Student: The target is the RNA polymerase protein RpoN, or possibly one domain of it. What is the site like?

Tutor: It consists of helices and neighboring loops, mixing hydrophobic side chains with polar and charged ones.

Student: Here is the target sequence: MDESQEAALVCRCQAGDTEAFRELIGTYKNTLFGVALLMTRDRSSAEDAVQEGLIKIWQHLPSLQKPESIKAWLVRIVVNEVKQQFRMKRLVAVPLDMADDIASEADSPEDDAIQAENRRNMRQALNTLPPEQRDAIILRFYSDLTVPEIATVMNQPQGTIKSRLNRGLARLNNGLKNQDLVQWWK

And here is the starting design, an 88-residue minibinder: GPSEREARKNALRDIMADLVSKLDSGEMSEKEFRNETLSTMKDFGLNMLEFLDFMNDQKDEIFGFDEDDDDGKYSFREVIIIVFIPQA

A model of the two together, with the target as the first chain:
Amino acid sequence: MDESQEAALVCRCQAGDTEAFRELIGTYKNTLFGVALLMTRDRSSAEDAVQEGLIKIWQHLPSLQKPESIKAWLVRIVVNEVKQQFRMKRLVAVPLDMADDIASEADSPEDDAIQAENRRNMRQALNTLPPEQRDAIILRFYSDLTVPEIATVMNQPQGTIKSRLNRGLARLNNGLKNQDLVQWWK
Amino acid sequence: GPSEREARKNALRDIMADLVSKLDSGEMSEKEFRNETLSTMKDFGLNMLEFLDFMNDQKDEIFGFDEDDDDGKYSFREVIIIVFIPQA
């Protein structure tokens, strides 16, 4: 969907067109759910956050003024719902052993065993990061948001987002390295 | 044989250098890059750790040596996340 088609769709949503809303959300639903799932590490919590997020998206669309990125605006609302859930729970963190269940549920049916293991290893590595660094990485690389857009979503300065990404990438890469692997190419 | 191993190494390096070049230029999206890289790994029978080790060993030829601070180019660290971040 190009930007002019998306802008027209948003205008129809703002006028109360429920079919336009279904089309808009259909474009972004997998992204919104995936972000929520990776942040909460719990399917039920992710579903709740997306459902509450969709209600707020519908309620606030009529007042939305020319966003630079509709994706970033939608993601922000869902991220705020996730953050609200953590505040209300007073942070009962998802145990690391439950994170393996999340990885299994997100696998594609067409994945082979090697790709499934790779995705599980990455999810486990992401879960070792401080939440602020992990969330920045998810928003940059899973949601494909720019640093300015992430800054808006997280309500943080761009310099803070850049620092979180740099430190998170470094920590993530150090955790993934395997120095005792036999290297057939050397 | 040693010549076959060298040819296989050179082929993988050349493929990845081409993919990274297309990613850097914008010719290839991050999603397209991920899919092509995963397909390449499958063709070469590499798991994530073997691929990481290969990419790190060959990073000067794949990413270029000198300017890791080039804002228009992807780093080794970023490429690894692009390929392996979980999908919905």
């Amino acid at each position: 969907m190009d930007e002019s088609q998306e802008a027209a769709l948003v205008c129809r949503c703002q006028a109360g067109d429920t079919e336009a809303f279904r089309e808009l959300i259909g474009t972004y639903k997998n992204t919104l759910f995936g972000v929520a799932l990776l942040m909460t590490r719990d399917r039920s919590s992710a579903e709740d956050a997306v459902q509450e997020g969709l209600i707020k998206i519908w309620q606030h669309l009529p007042s939305l003024q020319k966003p630079e990125s509709i994706k970033a605006w939608l993601v922000r609302i869902v991220v705020n719902e996730v953050k609200q859930q953590f505040r209300m729970k007073r942070l009962v963190a998802v145990p690391l052993d439950m994170a393996d269940d999340i990885a299994s549920e997100a696998d594609s049916p067409e994945d082979d065993a090697i790709q499934a293991e790779n995705r599980r290893n990455m999810r486990q590595a992401l879960n070792t990061l401080p939440p602020e660094q992990r969330d920045a990485i998810i928003l940059r690389f899973y949601s494909d948001l720019t640093v300015p857009e992430i800054a808006t979503v997280m309500n943080q300065p761009q310099g803070t987002i850049k620092s979180r990404l740099n430190r998170g990438l470094a920590r993530l890469n150090n955790g993934l390295k395997n120095q005792d692997l036999v290297q057939w190419w050397k | 044989g040693p010549s076959e191993r060298e040819a296989r190494k050179n082929a993988l390096r050349d493929i990845m250098a081409d993919l990274v070049s297309k990613l850097d230029s914008g010719e290839m999206s991050e999603k397209e890059f991920r899919n092509e890289t995963l397909s390449t790994m499958k063709d070469f029978g590499l798991n994530m750790l073997e691929f990481l080790d290969f990419m790190n060993d060959q990073k000067d030829e794949i990413f270029g040596f000198d300017e890791d601070d080039d804002d228009g180019k992807y780093s080794f660290r970023e490429v690894i996340i692009i390929v392996f971040i979980p999908q919905a």

Tutor: All the structures and binding effects we discuss come from computation, not experiment. Each design is compared with the best so far, which we call the working design.

Student: What does R77D do, in the binder's fourth helix?

Tutor: R77 has no reliable contacts, because the model cannot place the starting design with confidence. With the mutation, predicted binding is stronger. D77 rests against target L169 and N173 and hydrogen-bonds to N173, so a short hydrogen-bond acceptor probably suits this spot. This becomes the working design.

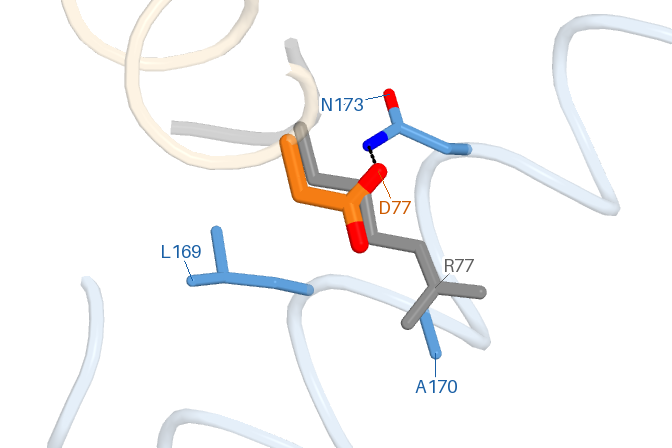
R77D beside target L169, A170 and N173, with the old side chain gray, the new one orange and target residues blue. These views use one predicted model apiece and draw its polar contacts as dashes; the text follows the consensus of the predictions, so the two can differ.

Student: And F84V, further along that helix?

Tutor: F84 lies against target N118. The mutant is less likely to bind, by the model, and has no dependable placement. Valine may be too small to replace the ring, and it favors helices less. F84 stays.

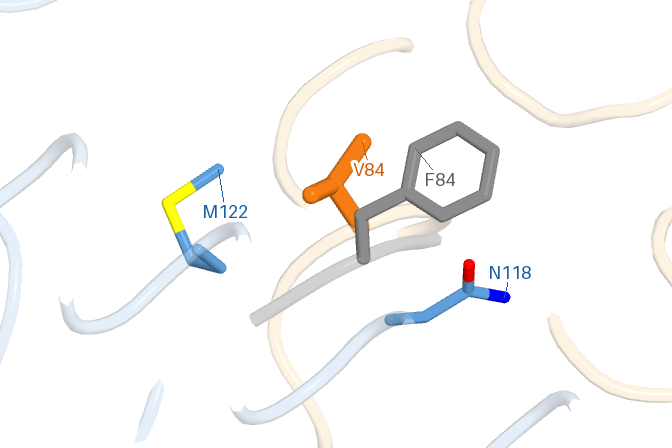
F84V near target N118 and M122.

Student: What about I81T?

Tutor: I81, also in helix 4, sits among target M122, I137, F141, L169 and L172. Predicted binding is about the same. T81 retains only F141 and L169, while binder I85 gains target L126 and loses Y142. Isoleucine's broad contact seems dispensable, but without a gain the mutation is not kept.

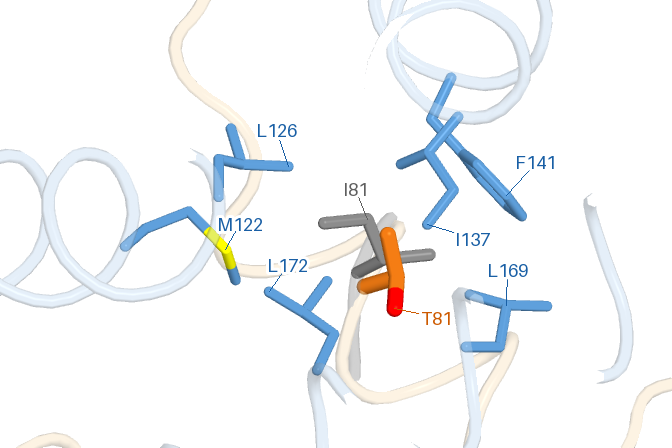
I81T among target M122, L126, I137, F141, L169 and L172.

Student: How does E30D fare, in helix 2?

Tutor: E30 forms a salt bridge with target R140, close to the like charge of target D144. Predicted binding is far weaker, and the binder's position becomes uncertain. Aspartate keeps the charge but is one carbon shorter, suggesting that reach matters. We keep E30.

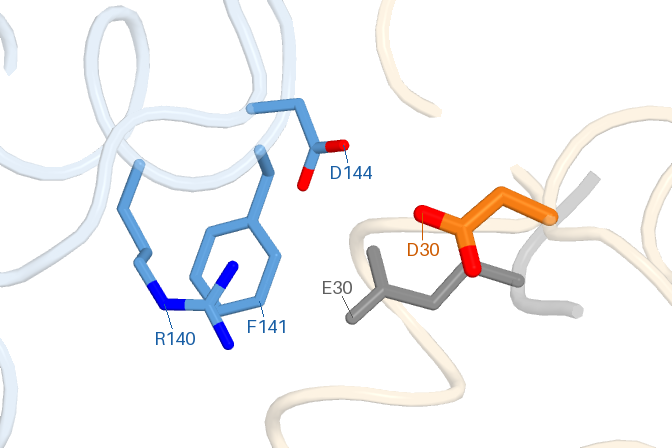
E30D with target R140, F141 and D144.

Student: Suppose E30Y and I81Y come together?

Tutor: They replace the partner of target R140 and the isoleucine in the hydrophobic patch around target F141. The model finds this design far less likely to bind and cannot settle on a complex. A lost salt bridge, crowding at position 81, or both could be responsible. Neither mutation is kept.

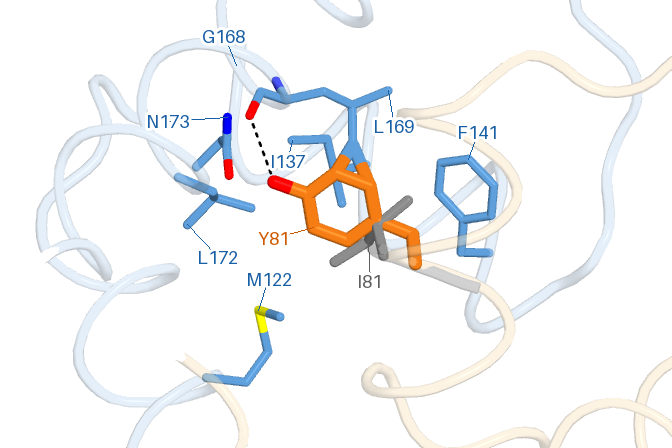
I81Y amid target M122, I137, F141, L169 and L172.

Student: What happens with A88L, at the binder's tail?

Tutor: A88 touches target Y142. Predicted binding comes out stronger. L88 keeps that contact and reaches target L38, R119 and M122, plausibly burying surface that alanine leaves open. Among other shifts, binder D53 trades a hydrogen bond to target Q183 for a salt bridge with K186. A88L joins the working design.

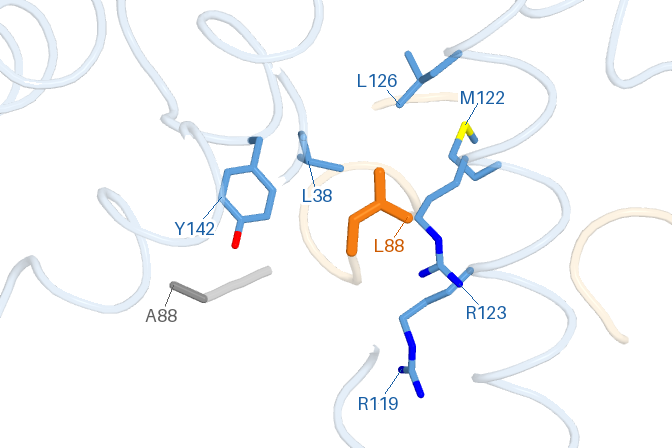
A88L, with the old binder overlaid on the new pose, near target L38, R119, M122 and Y142.

Student: And M48L with L88A?

Tutor: M48, in helix 3, contacts target N118, N121 and M122, with a backbone hydrogen bond to N118; L88 has the contacts just described. Predicted binding is much weaker. L48 keeps N118 and that bond but exchanges the others for target L176, while A88 meets only target N30 and Y142. Undoing the helpful leucine probably contributes, though this pair cannot separate the effects. Both are dropped.

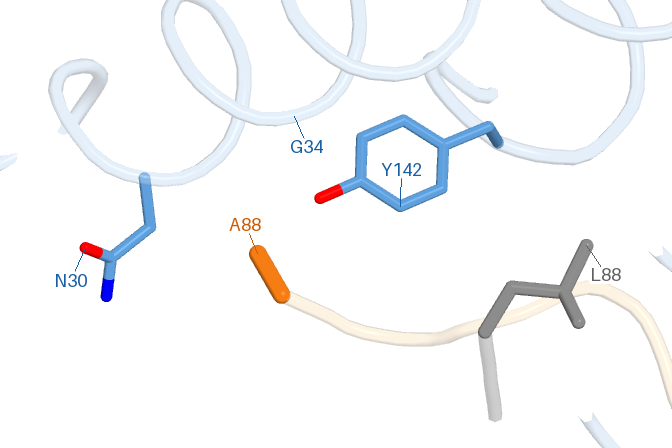
L88A, with the old binder overlaid on the new pose, near target N30, G34 and Y142.

Student: What does I82V change?

Tutor: I82, in helix 4, leans on target F141. By the model, the mutant is less likely to bind. V82 still touches F141, so the contacts do not explain the result; perhaps it covers the ring less fully. I82 remains.

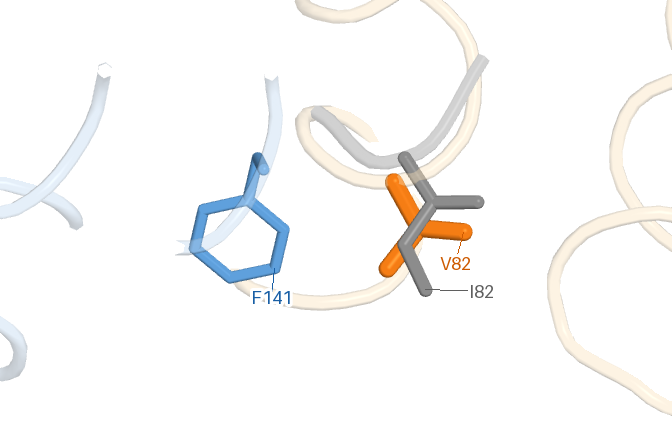
I82V next to target F141.

Student: How about M48Q?

Tutor: M48 lies across target N118, N121 and M122. Predicted binding is far weaker with glutamine. Q48 touches only N118 and lacks the backbone hydrogen bond. Its polar amide may be a poor substitute for methionine beside target M122, and M48 stays.

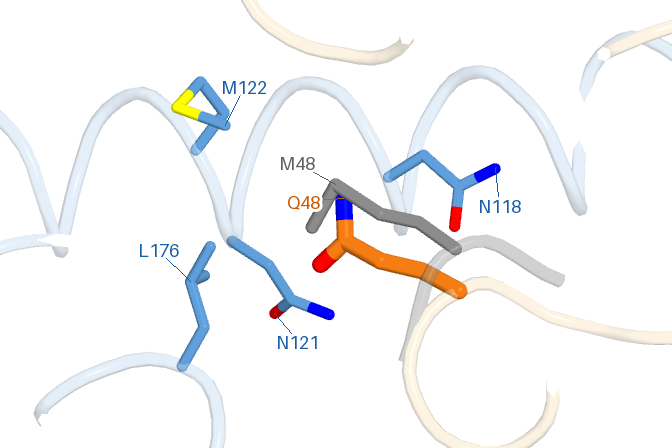
M48Q with target N118, N121, M122 and L176.

Student: And D77V?

Tutor: D77 contacts target L169 and hydrogen-bonds to N173. Here predicted binding is weaker. V77 touches both residues, but its side chain cannot hydrogen-bond, which supports the idea that this bond matters. Binder D53 also loses its salt bridge. The working design keeps D77.

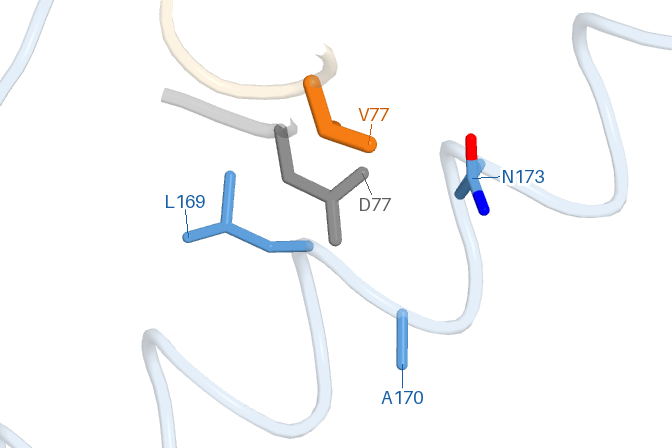
D77V beside target L169, A170 and N173.

Student: What about L49F with D57N, both in helix 3?

Tutor: L49 rests on target L176, and D57 on target W185 and K186. The pair makes binding less likely, by the model. F49 adds target N121, N178 and L181, while N57 loses K186. Removing a negative charge near that lysine may hurt, or the ring may fit awkwardly despite its wider contact. Neither is carried forward.

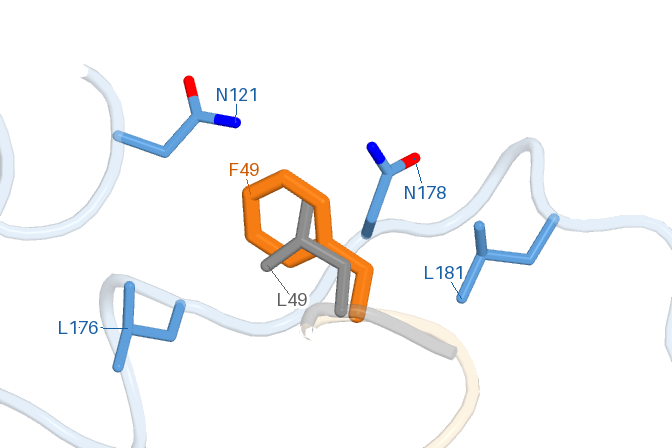
L49F among target N121, L176, N178 and L181.

Student: What comes of Q87P?

Tutor: Q87, at the end of helix 4, only grazes target R119. Predicted binding is far weaker, with no trustworthy arrangement of the complex. Proline lacks the backbone hydrogen that a helix uses, so it may distort this turn and displace binder L88. Q87 is retained.

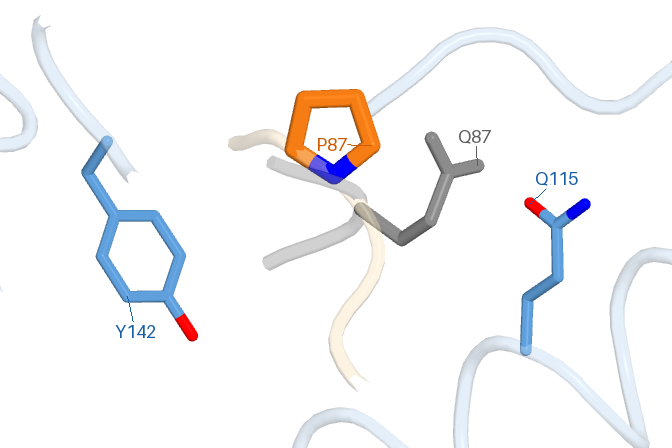
Q87P near target Q115 and Y142.

Student: And L52V together with F76V?

Tutor: L52, in helix 3, touches target L176; F76, in helix 4, has no consistent target contact. This design is more likely to bind, by the model. V52 keeps L176, and V76 just brushes target N173. Binder N56 gains a hydrogen bond to N173, and binder I81 and F84 gain contact with target M122. Smaller side chains may let the helices settle better, though neither mutation can be credited alone. Both enter the working design.

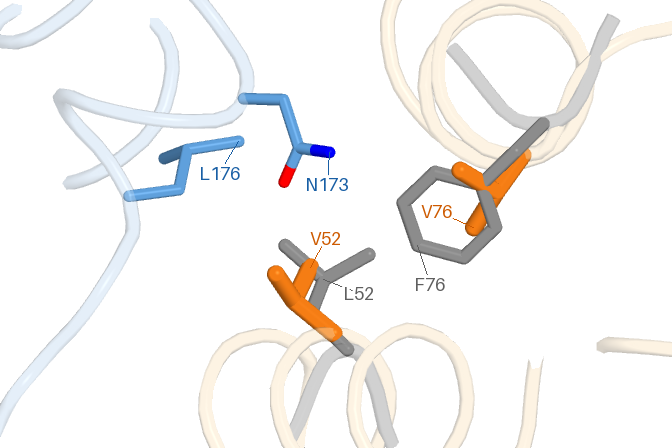
L52V and F76V with target N173 and L176.

Student: What do D77N and I81A do together?

Tutor: D77 touches target L169 and hydrogen-bonds to N173, while I81 now contacts target M122, F141, L169 and L172. Predicted binding is far stronger. N77 keeps L169 and the hydrogen bond, and A81 touches only F141. Binder D53 regains its hydrogen bond to target Q183, and binder D57 meets target K186 again. A neutral amide and a small, helix-favoring alanine may seat the binder better, but their separate shares are unknown. Both are carried forward.

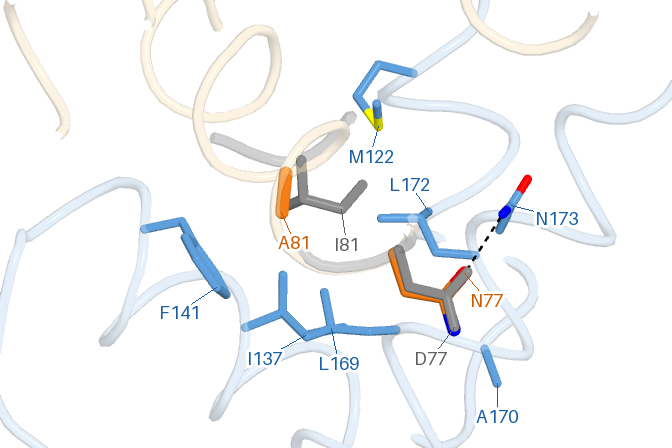
I81A and D77N among target M122, F141, L169, L172 and N173.

Student: How does G45N with M48H fare?

Tutor: G45, in a loop, makes no lasting target contact, and M48 still spans target N118, N121 and M122. Predicted binding is essentially unchanged. N45 finds no regular partner either, while H48 loses M122 but hydrogen-bonds to N118 and N121. Those bonds may offset the lost packing. The working design stays as it is.

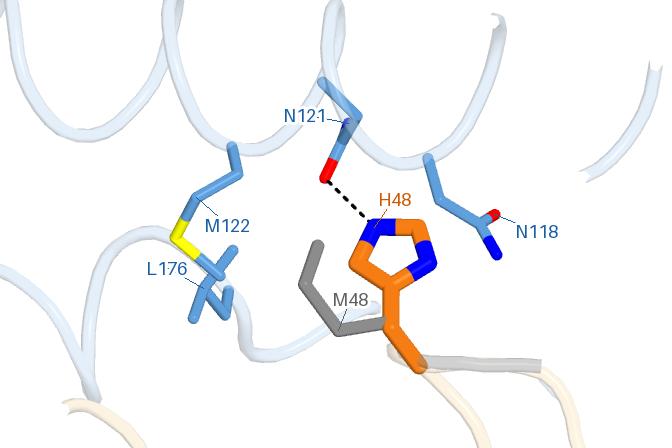
M48H beside target N118, N121, M122 and L176.

Student: And M48L with E50D?

Tutor: M48 has those same partners, and E50, also in helix 3, skims target W185. By the model, binding is about as likely as before. L48 preserves methionine's contacts and adds target L176, and D50 hydrogen-bonds to target Q183. Leucine seems tolerated, which points toward L88A as the trouble in the earlier pairing, although the surrounding sequence differs. Neither mutation is adopted.

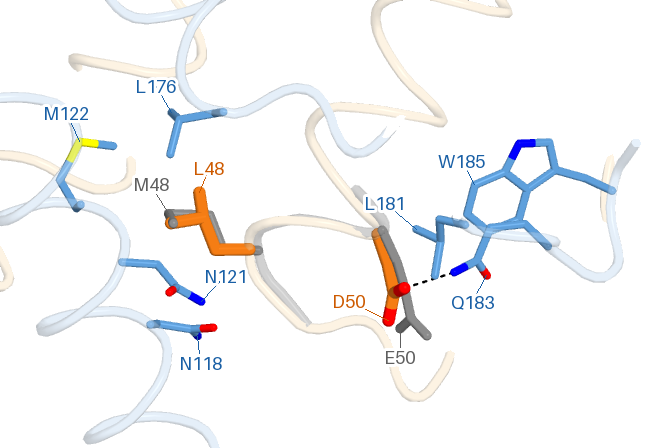
M48L and E50D with target N118, N121, M122, L176, Q183 and W185.

Student: Which design ranks highest overall?

Tutor: The one carrying L52V, F76V, R77N, I81A and A88L relative to the start, with far stronger predicted binding and a confidently modelled interface.

Its sequence is: GPSEREARKNALRDIMADLVSKLDSGEMSEKEFRNETLSTMKDFGLNMLEFVDFMNDQKDEIFGFDEDDDDGKYSVNEVIAIVFIPQL

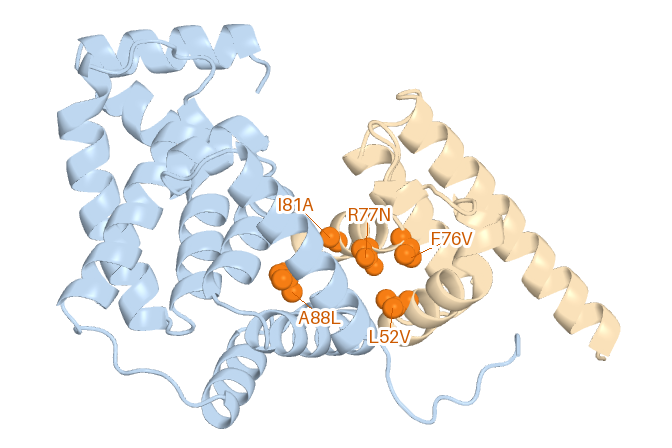
The whole final complex, with the target pale blue, the binder pale orange and side chains that differ from the start as orange spheres.

Student: So what does this target want from a binder?

Tutor: The predictions favor a hydrophobic face along helix 4 and the tail. Binder I82 covers target F141, F84 meets M122, I85 spans M122, L126, I137, F141 and Y142, and L88 reaches L38, R119, M122 and Y142. In helix 3, binder L49 and V52 cover target L176. Position 48 seems to need a side chain that engages both target N118 and N121, as methionine does, and as leucine or histidine can in some combinations.

Around that core, they favor a glutamate at 30 to reach target R140, a short hydrogen-bonding residue at 77 for target N173, and aspartates at 53 and 57 near target K186. Smaller residues can do well, as in A81 paired with N77, and V52 paired with V76.

They argue against shortening binder residues 30, 82, 84 or 88, and against glutamine at 48, arginine or valine at 77, and proline at 87. Aromatic rings at 30, 49 and 81 are also suspect, though each appears only alongside another mutation.